# Tuning a Minibinder for an S1-like Domain-Containing Protein

The target is an S1-like domain-containing protein from Coprobacillaceae, or possibly one domain of it: MRIRRFHLNQIRYNKTEYSASLKASILRIGFSLPIRASLQDDKLICLDGHKRLSALEDILKENPDYKRGDYVYVEIMDNGDSRSNDSWRRRNLH

The starting design is a 92-residue minibinder: SNSLIFKLAAQFFRLRKALGIDDISFNRDDINALADQIYEYLEDNDPDLLAALLAEADDDDDDDDDESEGGRTKRIKKYIREALEYILKQLQ

Predicted complex (target, then binder):
């Protein structure tokens, strides 16, 4: 499994608008699925999860004692194929 | 013969268990939050699957587009929630 935990500050992402519903869900249960990212020059570049990371950033600014902290699970994608289905979904939906 | 929504729900819980996250005491509010995030994921990453799930959900009586995207969103989130509740019950 190529999923590991990383600090929010280790992930490069675009600040993106997100719904109040998404933010509320993250407050309650955290991220339900890993962020997808590619590793380029020792940097994690977000491929999927910009909205969730944007929401987590604001959550932490508003409440530094957020109980789930500032680490998230990230699936690291190889060879730059960002359009592939998630590996866990491909293995188990067939 | 398994429906796509049940396979998705089962996979989600298996992934979280493999990561060491304990979901066994999910209450209704937790399941609602999970369904919201699954809907968002599908909307952003697999809109064809979202459409297929909506078609499965529209076999029910209150499938009618109440005029708005909000009505369709509520139907699919309800469908996702029900599958999650079922799978979670099977894991206990």
């Amino acid at each position: 499994m190529r999923i590991r935990r990383f600090h929010l500050n280790q992930i490069r992402y675009n600040k993106t608008e997100y719904s109040a519903s998404l933010k509320a869900s993250i407050l309650r249960i955290g991220f339900s699925l890993p962020i997808r990212a590619s590793l380029q020059d020792d940097k994690l570049i977000c491929l999927d999860g910009h909205k969730r990371l944007s929401a987590l950033e604001d959550i932490l600014k508003e409440n530094p004692d957020y109980k789930r902290g500032d680490y998230v699970y990230v699936e690291i994608m190889d060879n730059g194929d960002s359009r592939s289905n998630d590996s866990w979904r491909r293995r188990n939906l067939h | 013969s398994n429906s796509l929504i049940f396979k998705l729900a089962a996979q989600f819980f298996r992934l979280r268990k493999a990561l060491g996250i304990d979901d066994i005491s999910f209450n209704r509010d937790d399941i609602n939050a999970l369904a919201d995030q699954i809907y968002e994921y599908l909307e952003d990453n697999d809109p064809d699957l979202l459409a297929a799930l909506l078609a499965e959900a529209d076999d029910d009586d209150d499938d009618d587009d109440d005029e708005s995207e909000g009505g369709r969103t509520k139907r699919i989130k309800k469908y996702i929630r029900e599958a999650l509740e079922y799978i979670l019950k099977q894991l206990q």

The site combines hydrophobic target residues (Ile29, Leu33, Pro34, Tyr73 and Trp88), an accessible loop backbone from Gly30 to Ser32, and positive charges at Arg28, Lys51 and Arg89. The binder meets it mainly through helices 1 and 2. All structures and binding outcomes here are computed, and none has been tested by experiment.

Each design modifies the best design so far. Below, residues belong to the binder unless marked as the target's.

## 1. Asn27→Ala, Leu34→Ile, Tyr41→Glu

What happens when Asn27→Ala in a loop joins Leu34→Ile and Tyr41→Glu in helix 2?

The result is a far poorer predicted binder, with no reliable placement on the target. Tyr41 originally rests against target Leu33 and hydrogen-bonds to target Asp86. Glutamate might repel that aspartate, though its effect is not isolated.

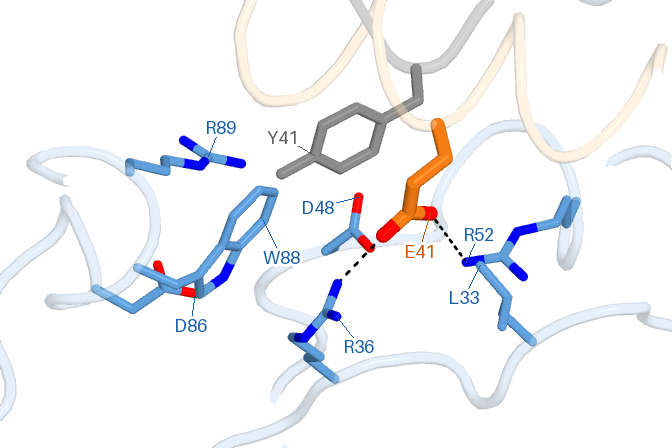
Tyr41→Glu, with the old side chain gray, the new one orange, and target residues including Leu33, Asp48 and Asp86 blue. In every panel, a dashed line is a polar contact in that particular model; the text goes by what most predictions agree on, which may be fewer bonds.

## 2. Leu15→Ile, Gln37→Leu, Tyr41→Val

How do three aliphatic replacements fare: Leu15→Ile in helix 1, with Gln37→Leu and Tyr41→Val in helix 2?

They are predicted to impair binding severely, leaving the complex uncertain. Leucine cannot reproduce the hydrogen bonds from Gln37 to target Ser25, Ser32 and the loop backbone. The other changes may also disturb packing on target Leu33, Pro34 and Trp88.

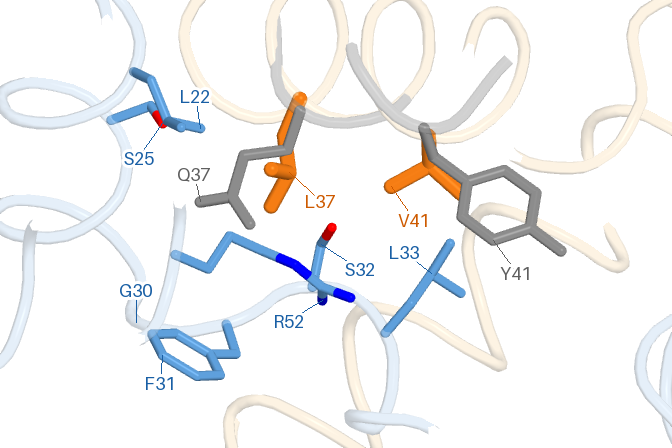
Gln37→Leu and Tyr41→Val, overlaid on the earlier pose beside target Ser25, Ser32 and Leu33.

## 3. Gln11→Glu, Arg16→Val, Glu40→Gln

What follows from redistributing charge along both helices through Gln11→Glu, Arg16→Val and Glu40→Gln?

This design is expected to be a much weaker binder, and its position is unresolved. Valine cannot replace the hydrogen bond from Arg16 to the backbone of target Phe31, and glutamine cannot keep Glu40's salt bridge with target Lys51. Either loss could matter, as could a new charge beside target Trp88.

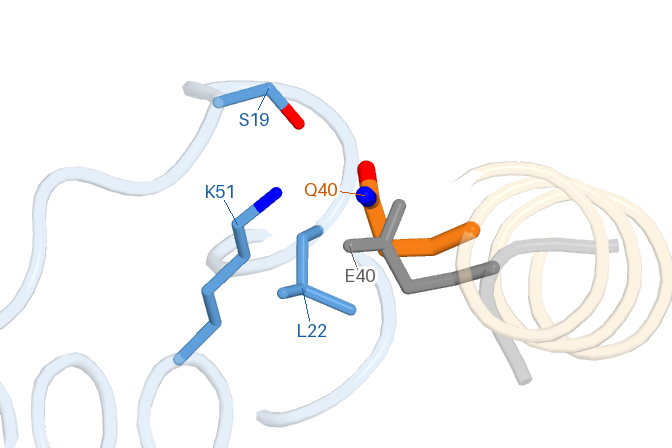
Glu40→Gln with target Ser19, Leu22 and Lys51.

## 4. Asn45→Thr

Does it matter if one polar residue replaces another, with Asn45→Thr at the end of helix 2?

The change is predicted to impair binding, and no dependable complex emerges. Asn45 hydrogen-bonds to target Asp48, which the shorter, branched threonine may struggle to reach.

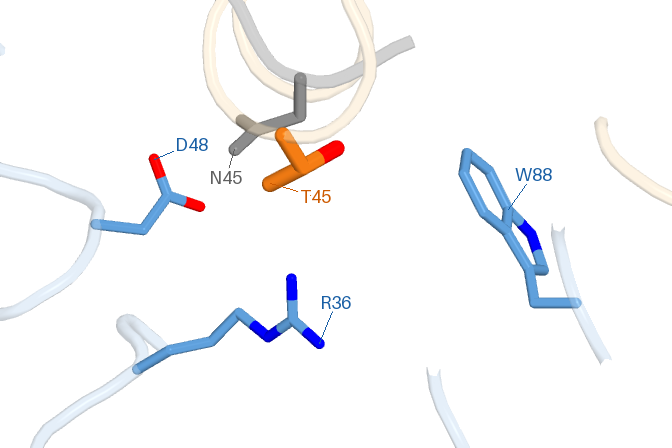
Asn45→Thr near target Arg36, Asp48 and Trp88.

## 5. Gln11→Leu, Phe26→Trp, Ala33→Arg

What if Gln11→Leu accompanies two enlargements, Phe26→Trp in a loop and Ala33→Arg in helix 2?

A far poorer predicted binder results, without a clear docking position. Ala33 nestles among target Ser25, Arg28 and Ile29, where arginine could bring both crowding and charge repulsion. The other changes may share responsibility.

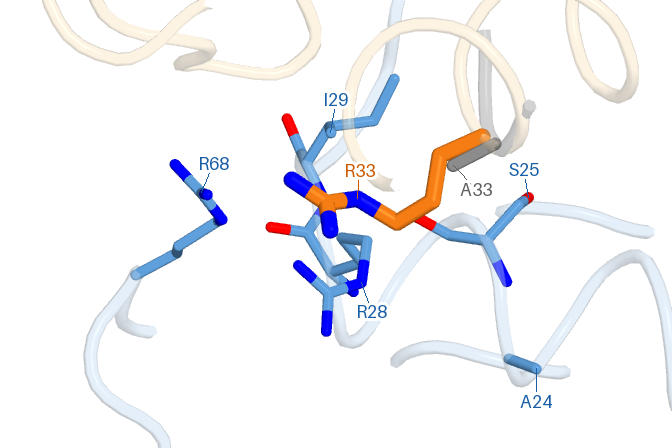
Ala33→Arg, superimposed on the earlier pose with target Ser25, Arg28 and Ile29.

## 6. Leu15→Asn, Asn45→Tyr, Leu49→Asp

How does the binder respond to Leu15→Asn, Asn45→Tyr and, in helix 3, Leu49→Asp?

It is expected to be a weaker binder and cannot be placed with confidence. Leu15 covers target Pro34 and Trp88, a surface that probably suits asparagine less well, while tyrosine may disrupt the bond to target Asp48. Leu49 starts without a consistent partner.

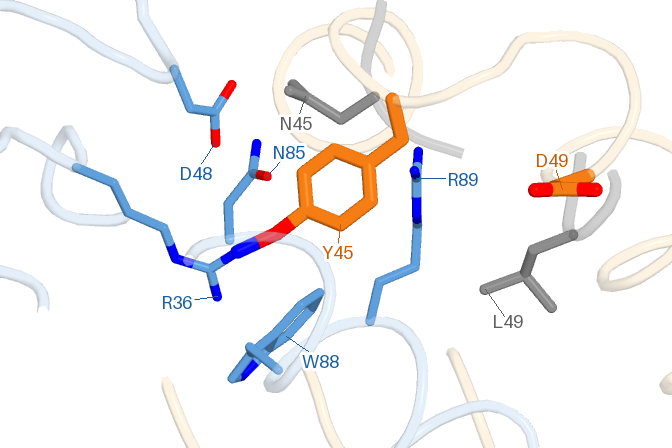
Asn45→Tyr and Leu49→Asp beside target Asp48, Trp88 and Arg89.

## 7. Tyr41→Gln

What does Tyr41→Gln do on its own?

It makes a poorer predicted binder. Glutamine still touches target Leu33 and reaches target Arg52, but the hydrogen bond to target Asp86 disappears, and Glu40 leaves target Leu22. A polar amide may suit this partly hydrophobic spot less well than the ring does.

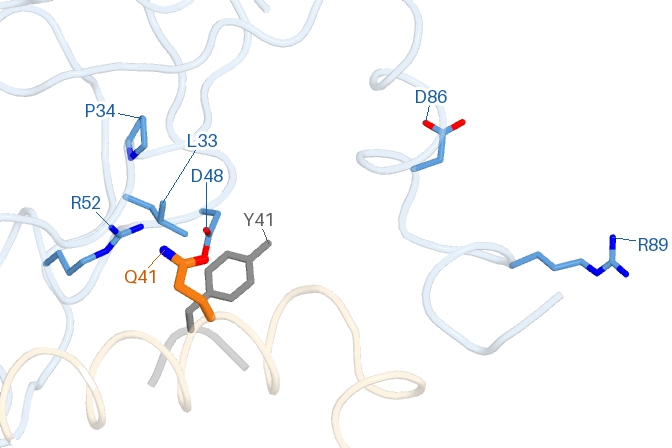
Tyr41→Gln among target Leu33, Arg52 and Asp86.

## 8. Leu8→Met, Asp30→Leu

Where does pairing Leu8→Met in helix 1 with Asp30→Leu in helix 2 lead?

The pair is predicted to impair binding greatly, with no trustworthy bound arrangement. Leu8 only grazes target Trp88, whereas Asp30 forms a salt bridge with target Arg28. Removing that charge is the likelier cause.

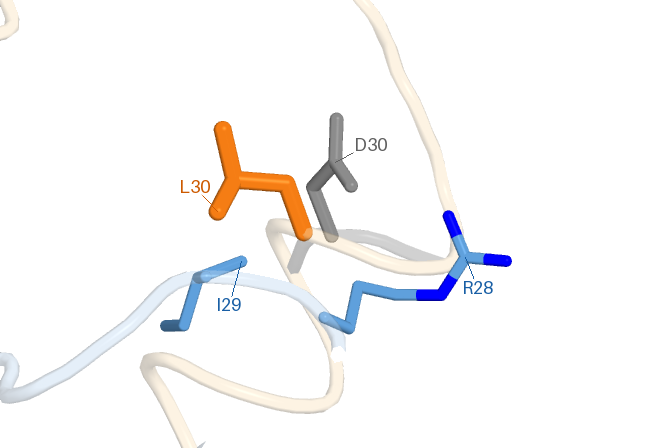
Asp30→Leu, laid over the earlier pose next to target Arg28 and Ile29.

## 9. Ala33→Ser

Does adding a single hydroxyl through Ala33→Ser make a difference?

This design is expected to be a weaker binder. Serine keeps alanine's contacts with target Ser25 and Ile29, and its backbone hydrogen-bonds to the former. However, it no longer touches target Arg28, and Leu34 loses target Ile29. A plain methyl group seems to fit better.

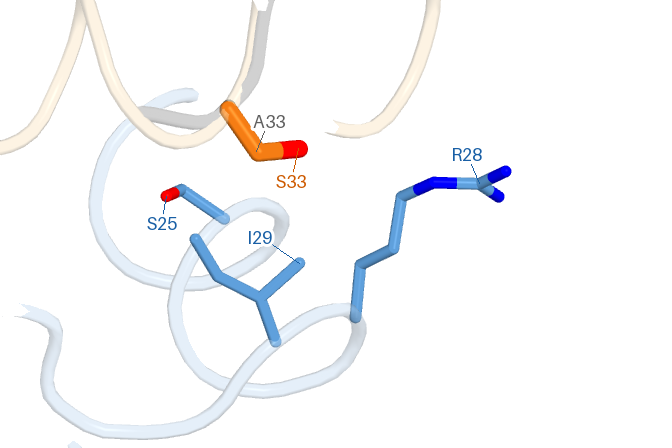
Ala33→Ser facing target Ser25, Arg28 and Ile29.

## 10. Gln37→Asp, Tyr41→Glu

What comes of placing two acids in helix 2 with Gln37→Asp and Tyr41→Glu?

They give a much poorer predicted binder whose orientation is uncertain. Aspartate is shorter than glutamine and cannot donate hydrogen bonds to the target loop. Glu41 may also sit uncomfortably near target Asp48 and Asp86.

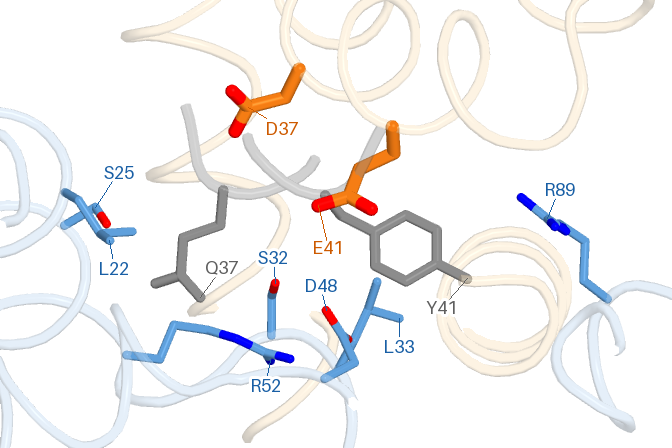
Gln37→Asp and Tyr41→Glu, overlaid on the earlier pose with target Ser25, Ser32, Leu33 and Asp48.

## 11. Phe12→Ile

What happens when Phe12→Ile trades a ring for a branched chain in helix 1?

The change is predicted to improve binding, making this the best design so far. Isoleucine lies against target Ser32 and Leu33, just as phenylalanine does, while Ala33 loses touch with target Arg28. The smaller side chain may fit more easily, but the contacts do not explain the gain.

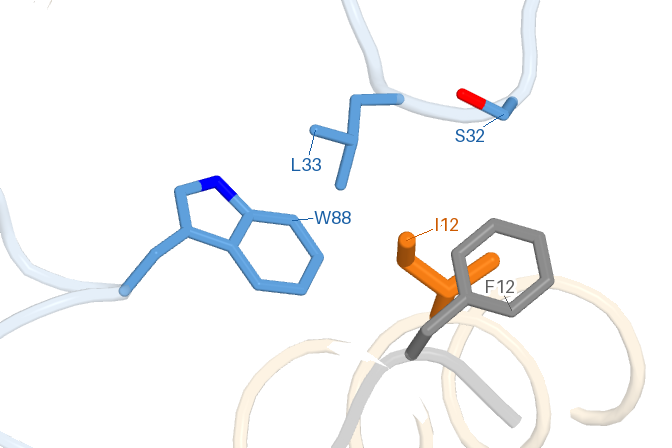
Phe12→Ile with target Ser32, Leu33 and Trp88.

## 12. Asp30→Thr, Ala33→Val, Leu34→Phe

With Ile12 carried forward, how do Asp30→Thr, Ala33→Val and Leu34→Phe fare?

The combination is expected to be a far weaker binder, with no convincing placement. All three original residues touch target Ile29. Threonine gives up the charge that pairs with target Arg28, and valine may crowd alanine's niche, but the effects cannot be separated.

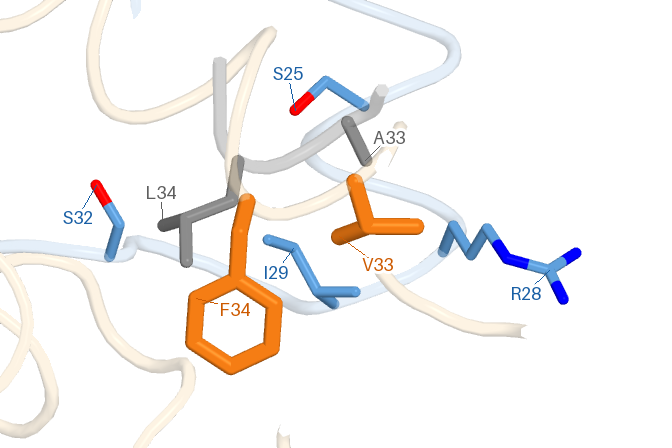
Ala33→Val and Leu34→Phe, superimposed on the earlier pose near target Ser25, Ile29 and Ser32.

## 13. Asp29→Glu

Does lengthening an acid early in helix 2, through Asp29→Glu, alter anything?

Predicted binding stays about the same, and Asp29 is retained. Glutamate still leans on target Arg28 but lacks aspartate's salt bridge. That bridge may be dispensable because Asp30 pairs with the same arginine.

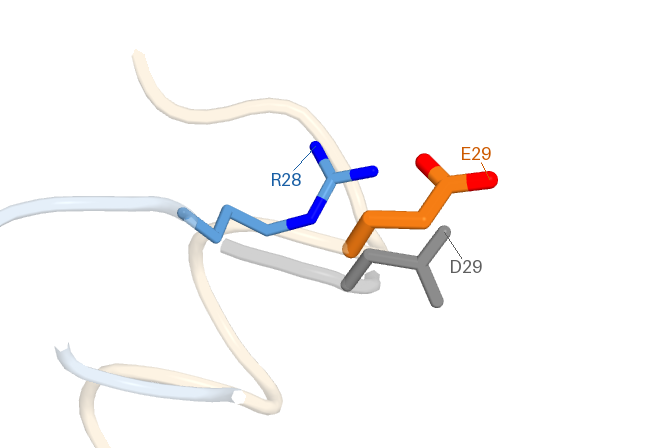
Asp29→Glu beside target Arg28.

## 14. Lys7→Arg, Leu34→Phe, Tyr41→Leu

What is the effect of Lys7→Arg in helix 1 together with Leu34→Phe and Tyr41→Leu?

This is a far better predicted binder, and all three changes are kept. Arg7 preserves lysine's packing and backbone hydrogen bond with target Leu93. Phe34 holds target Ile29 and extends to target Ser32, while Leu41 exchanges tyrosine's contacts for packing against target Arg52. Elsewhere, Arg16 gains a bond to the backbone of target Ser32, and Asp30 and Ala33 settle against target Arg28.

Redistributing hydrophobic bulk may seat helix 2 better, although no single change can claim the credit. Phe34 also appears in design 12, which suggests that its companions cause the trouble there.

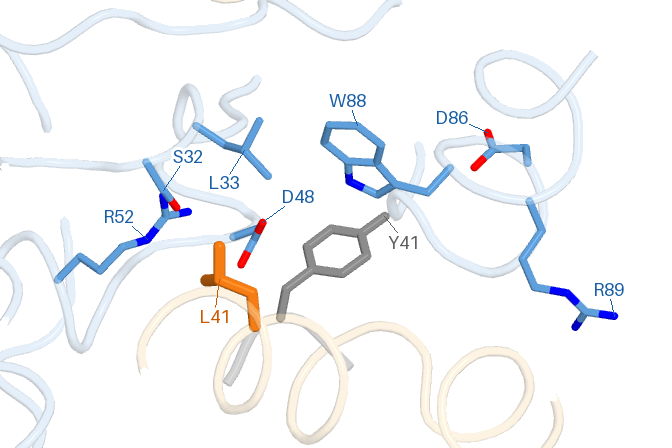
Tyr41→Leu among target Leu33, Arg52, Asp86 and Trp88.

## 15. Arg7→Tyr, Ile21→Val, Asp46→Glu

What if Arg7→Tyr joins two conservative loop changes, Ile21→Val and Asp46→Glu?

Together they are predicted to impair binding sharply. Tyr7 touches target Leu93 without arginine's hydrogen bond, and Val21 loses isoleucine's contact with target Tyr73. Arg16 also shifts from the backbone of target Phe31 and Ser32 to that of target Ile29, close to the like charge of target Arg68. Either acid at position 46 only brushes the target, so the other changes seem likelier causes.

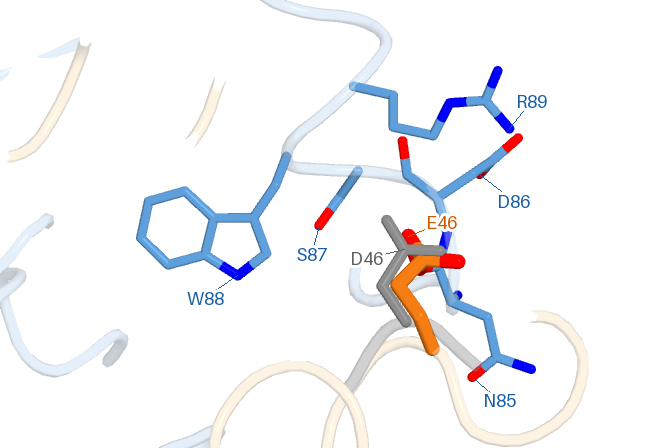
Asp46→Glu near target Ser87, Trp88 and Arg89.

## 16. Asp30→Lys, Glu40→Ser

How does helix 2 respond to losing two acids through Asp30→Lys and Glu40→Ser?

The design is expected to be a much weaker binder, and no clear complex forms in the model. Lysine puts a positive charge where Asp30 pairs with target Arg28, probably turning attraction into repulsion. Serine may also be too short to keep Glu40's hydrogen bond to target Ser19.

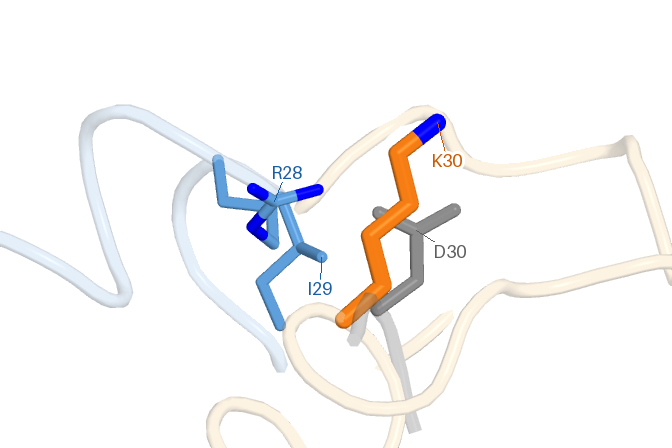
Asp30→Lys, laid over the earlier pose with target Arg28 and Ile29.

## 17. Leu8→Lys, Ala18→Ser

What follows when Leu8→Lys and Ala18→Ser make helix 1 more polar?

The result is expected to be a stronger binder and becomes the best design so far. Lys8 rests on target Trp88, which leucine only skims, while position 18 remains without a steady partner. Ile38 also gains target Trp88 and Asp44 packs against target Lys51, although Arg7 loses its hydrogen bond and Leu49 leaves target Arg89. Lysine's long chain and positive tip can suit an aromatic ring, but Ser18 may contribute too.

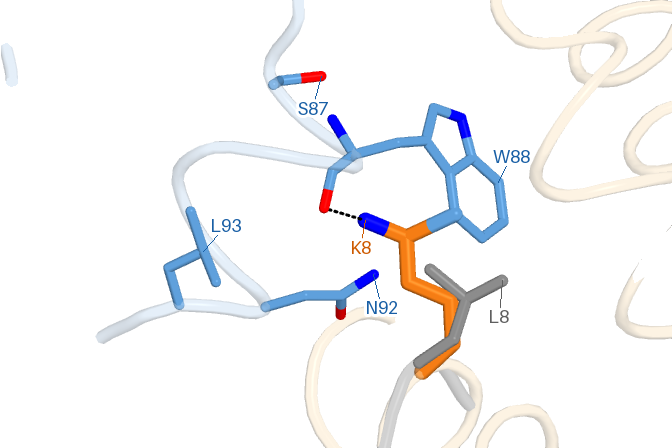
Leu8→Lys with target Trp88, Asn92 and Leu93.

## 18. Ala33→Asn

What does an amide do in helix 2 when Ala33→Asn is the only change?

It is predicted to impair binding greatly, so alanine stays. Asn33 touches target Ser25 and bonds to it through the backbone, but loses alanine's packing on target Arg28 and Ile29. Asp29 also stops packing on that arginine. Together with design 9, this suggests a tight space suited to a small nonpolar group.

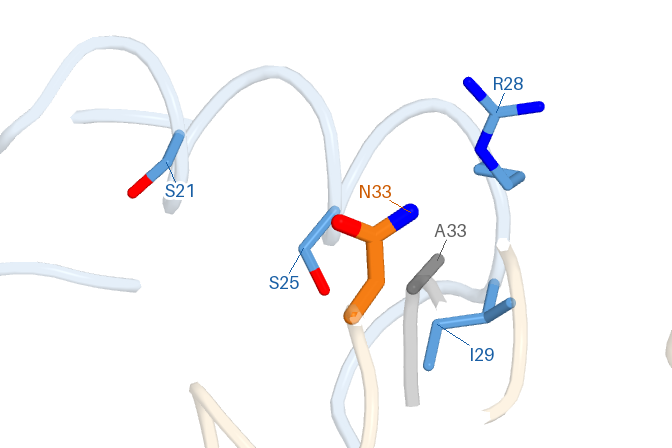
Ala33→Asn beside target Ser25, Arg28 and Ile29.

## What this target wants from a binder

The best overall is design 17, a far better predicted binder than the start, with a confidently modelled interface. It carries Lys7→Arg, Leu8→Lys, Phe12→Ile, Ala18→Ser, Leu34→Phe and Tyr41→Leu: SNSLIFRKAAQIFRLRKSLGIDDISFNRDDINAFADQIYELLEDNDPDLLAALLAEADDDDDDDDDESEGGRTKRIKKYIREALEYILKQLQ

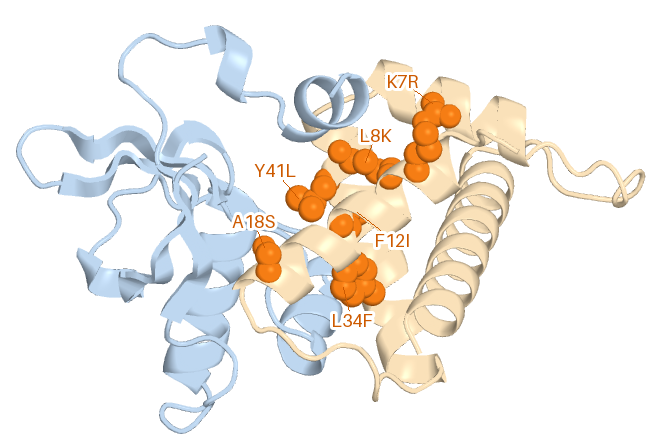
The final complex, with the target pale blue, the binder pale orange, and side chains that differ from the start as orange spheres.

The predictions favor hydrogen-bond donors facing the target's Gly30 to Ser32 loop, supplied by Gln37 and Arg16. Around them they favor hydrophobic packing: Ile12 and Leu41 on target Leu33, Phe34 on target Ile29, Leu15 on target Pro34, and Leu19 and Ile21 on target Tyr73. Lys8, Ile12, Ile38, Leu42 and Leu49 surround target Trp88. Acids complement the target's positive charges, with Asp29 and Asp30 at target Arg28 and Asp44 at target Lys51.

Single changes give the clearest support for isoleucine at 12, alanine at 33 and asparagine at 45, and they argue against larger polar residues at 33 or glutamine at 41. Grouped changes suggest, less certainly, that predicted binding also suffers from placing an acid at 41, removing the negative charge at 30, or replacing the donors at 16 and 37.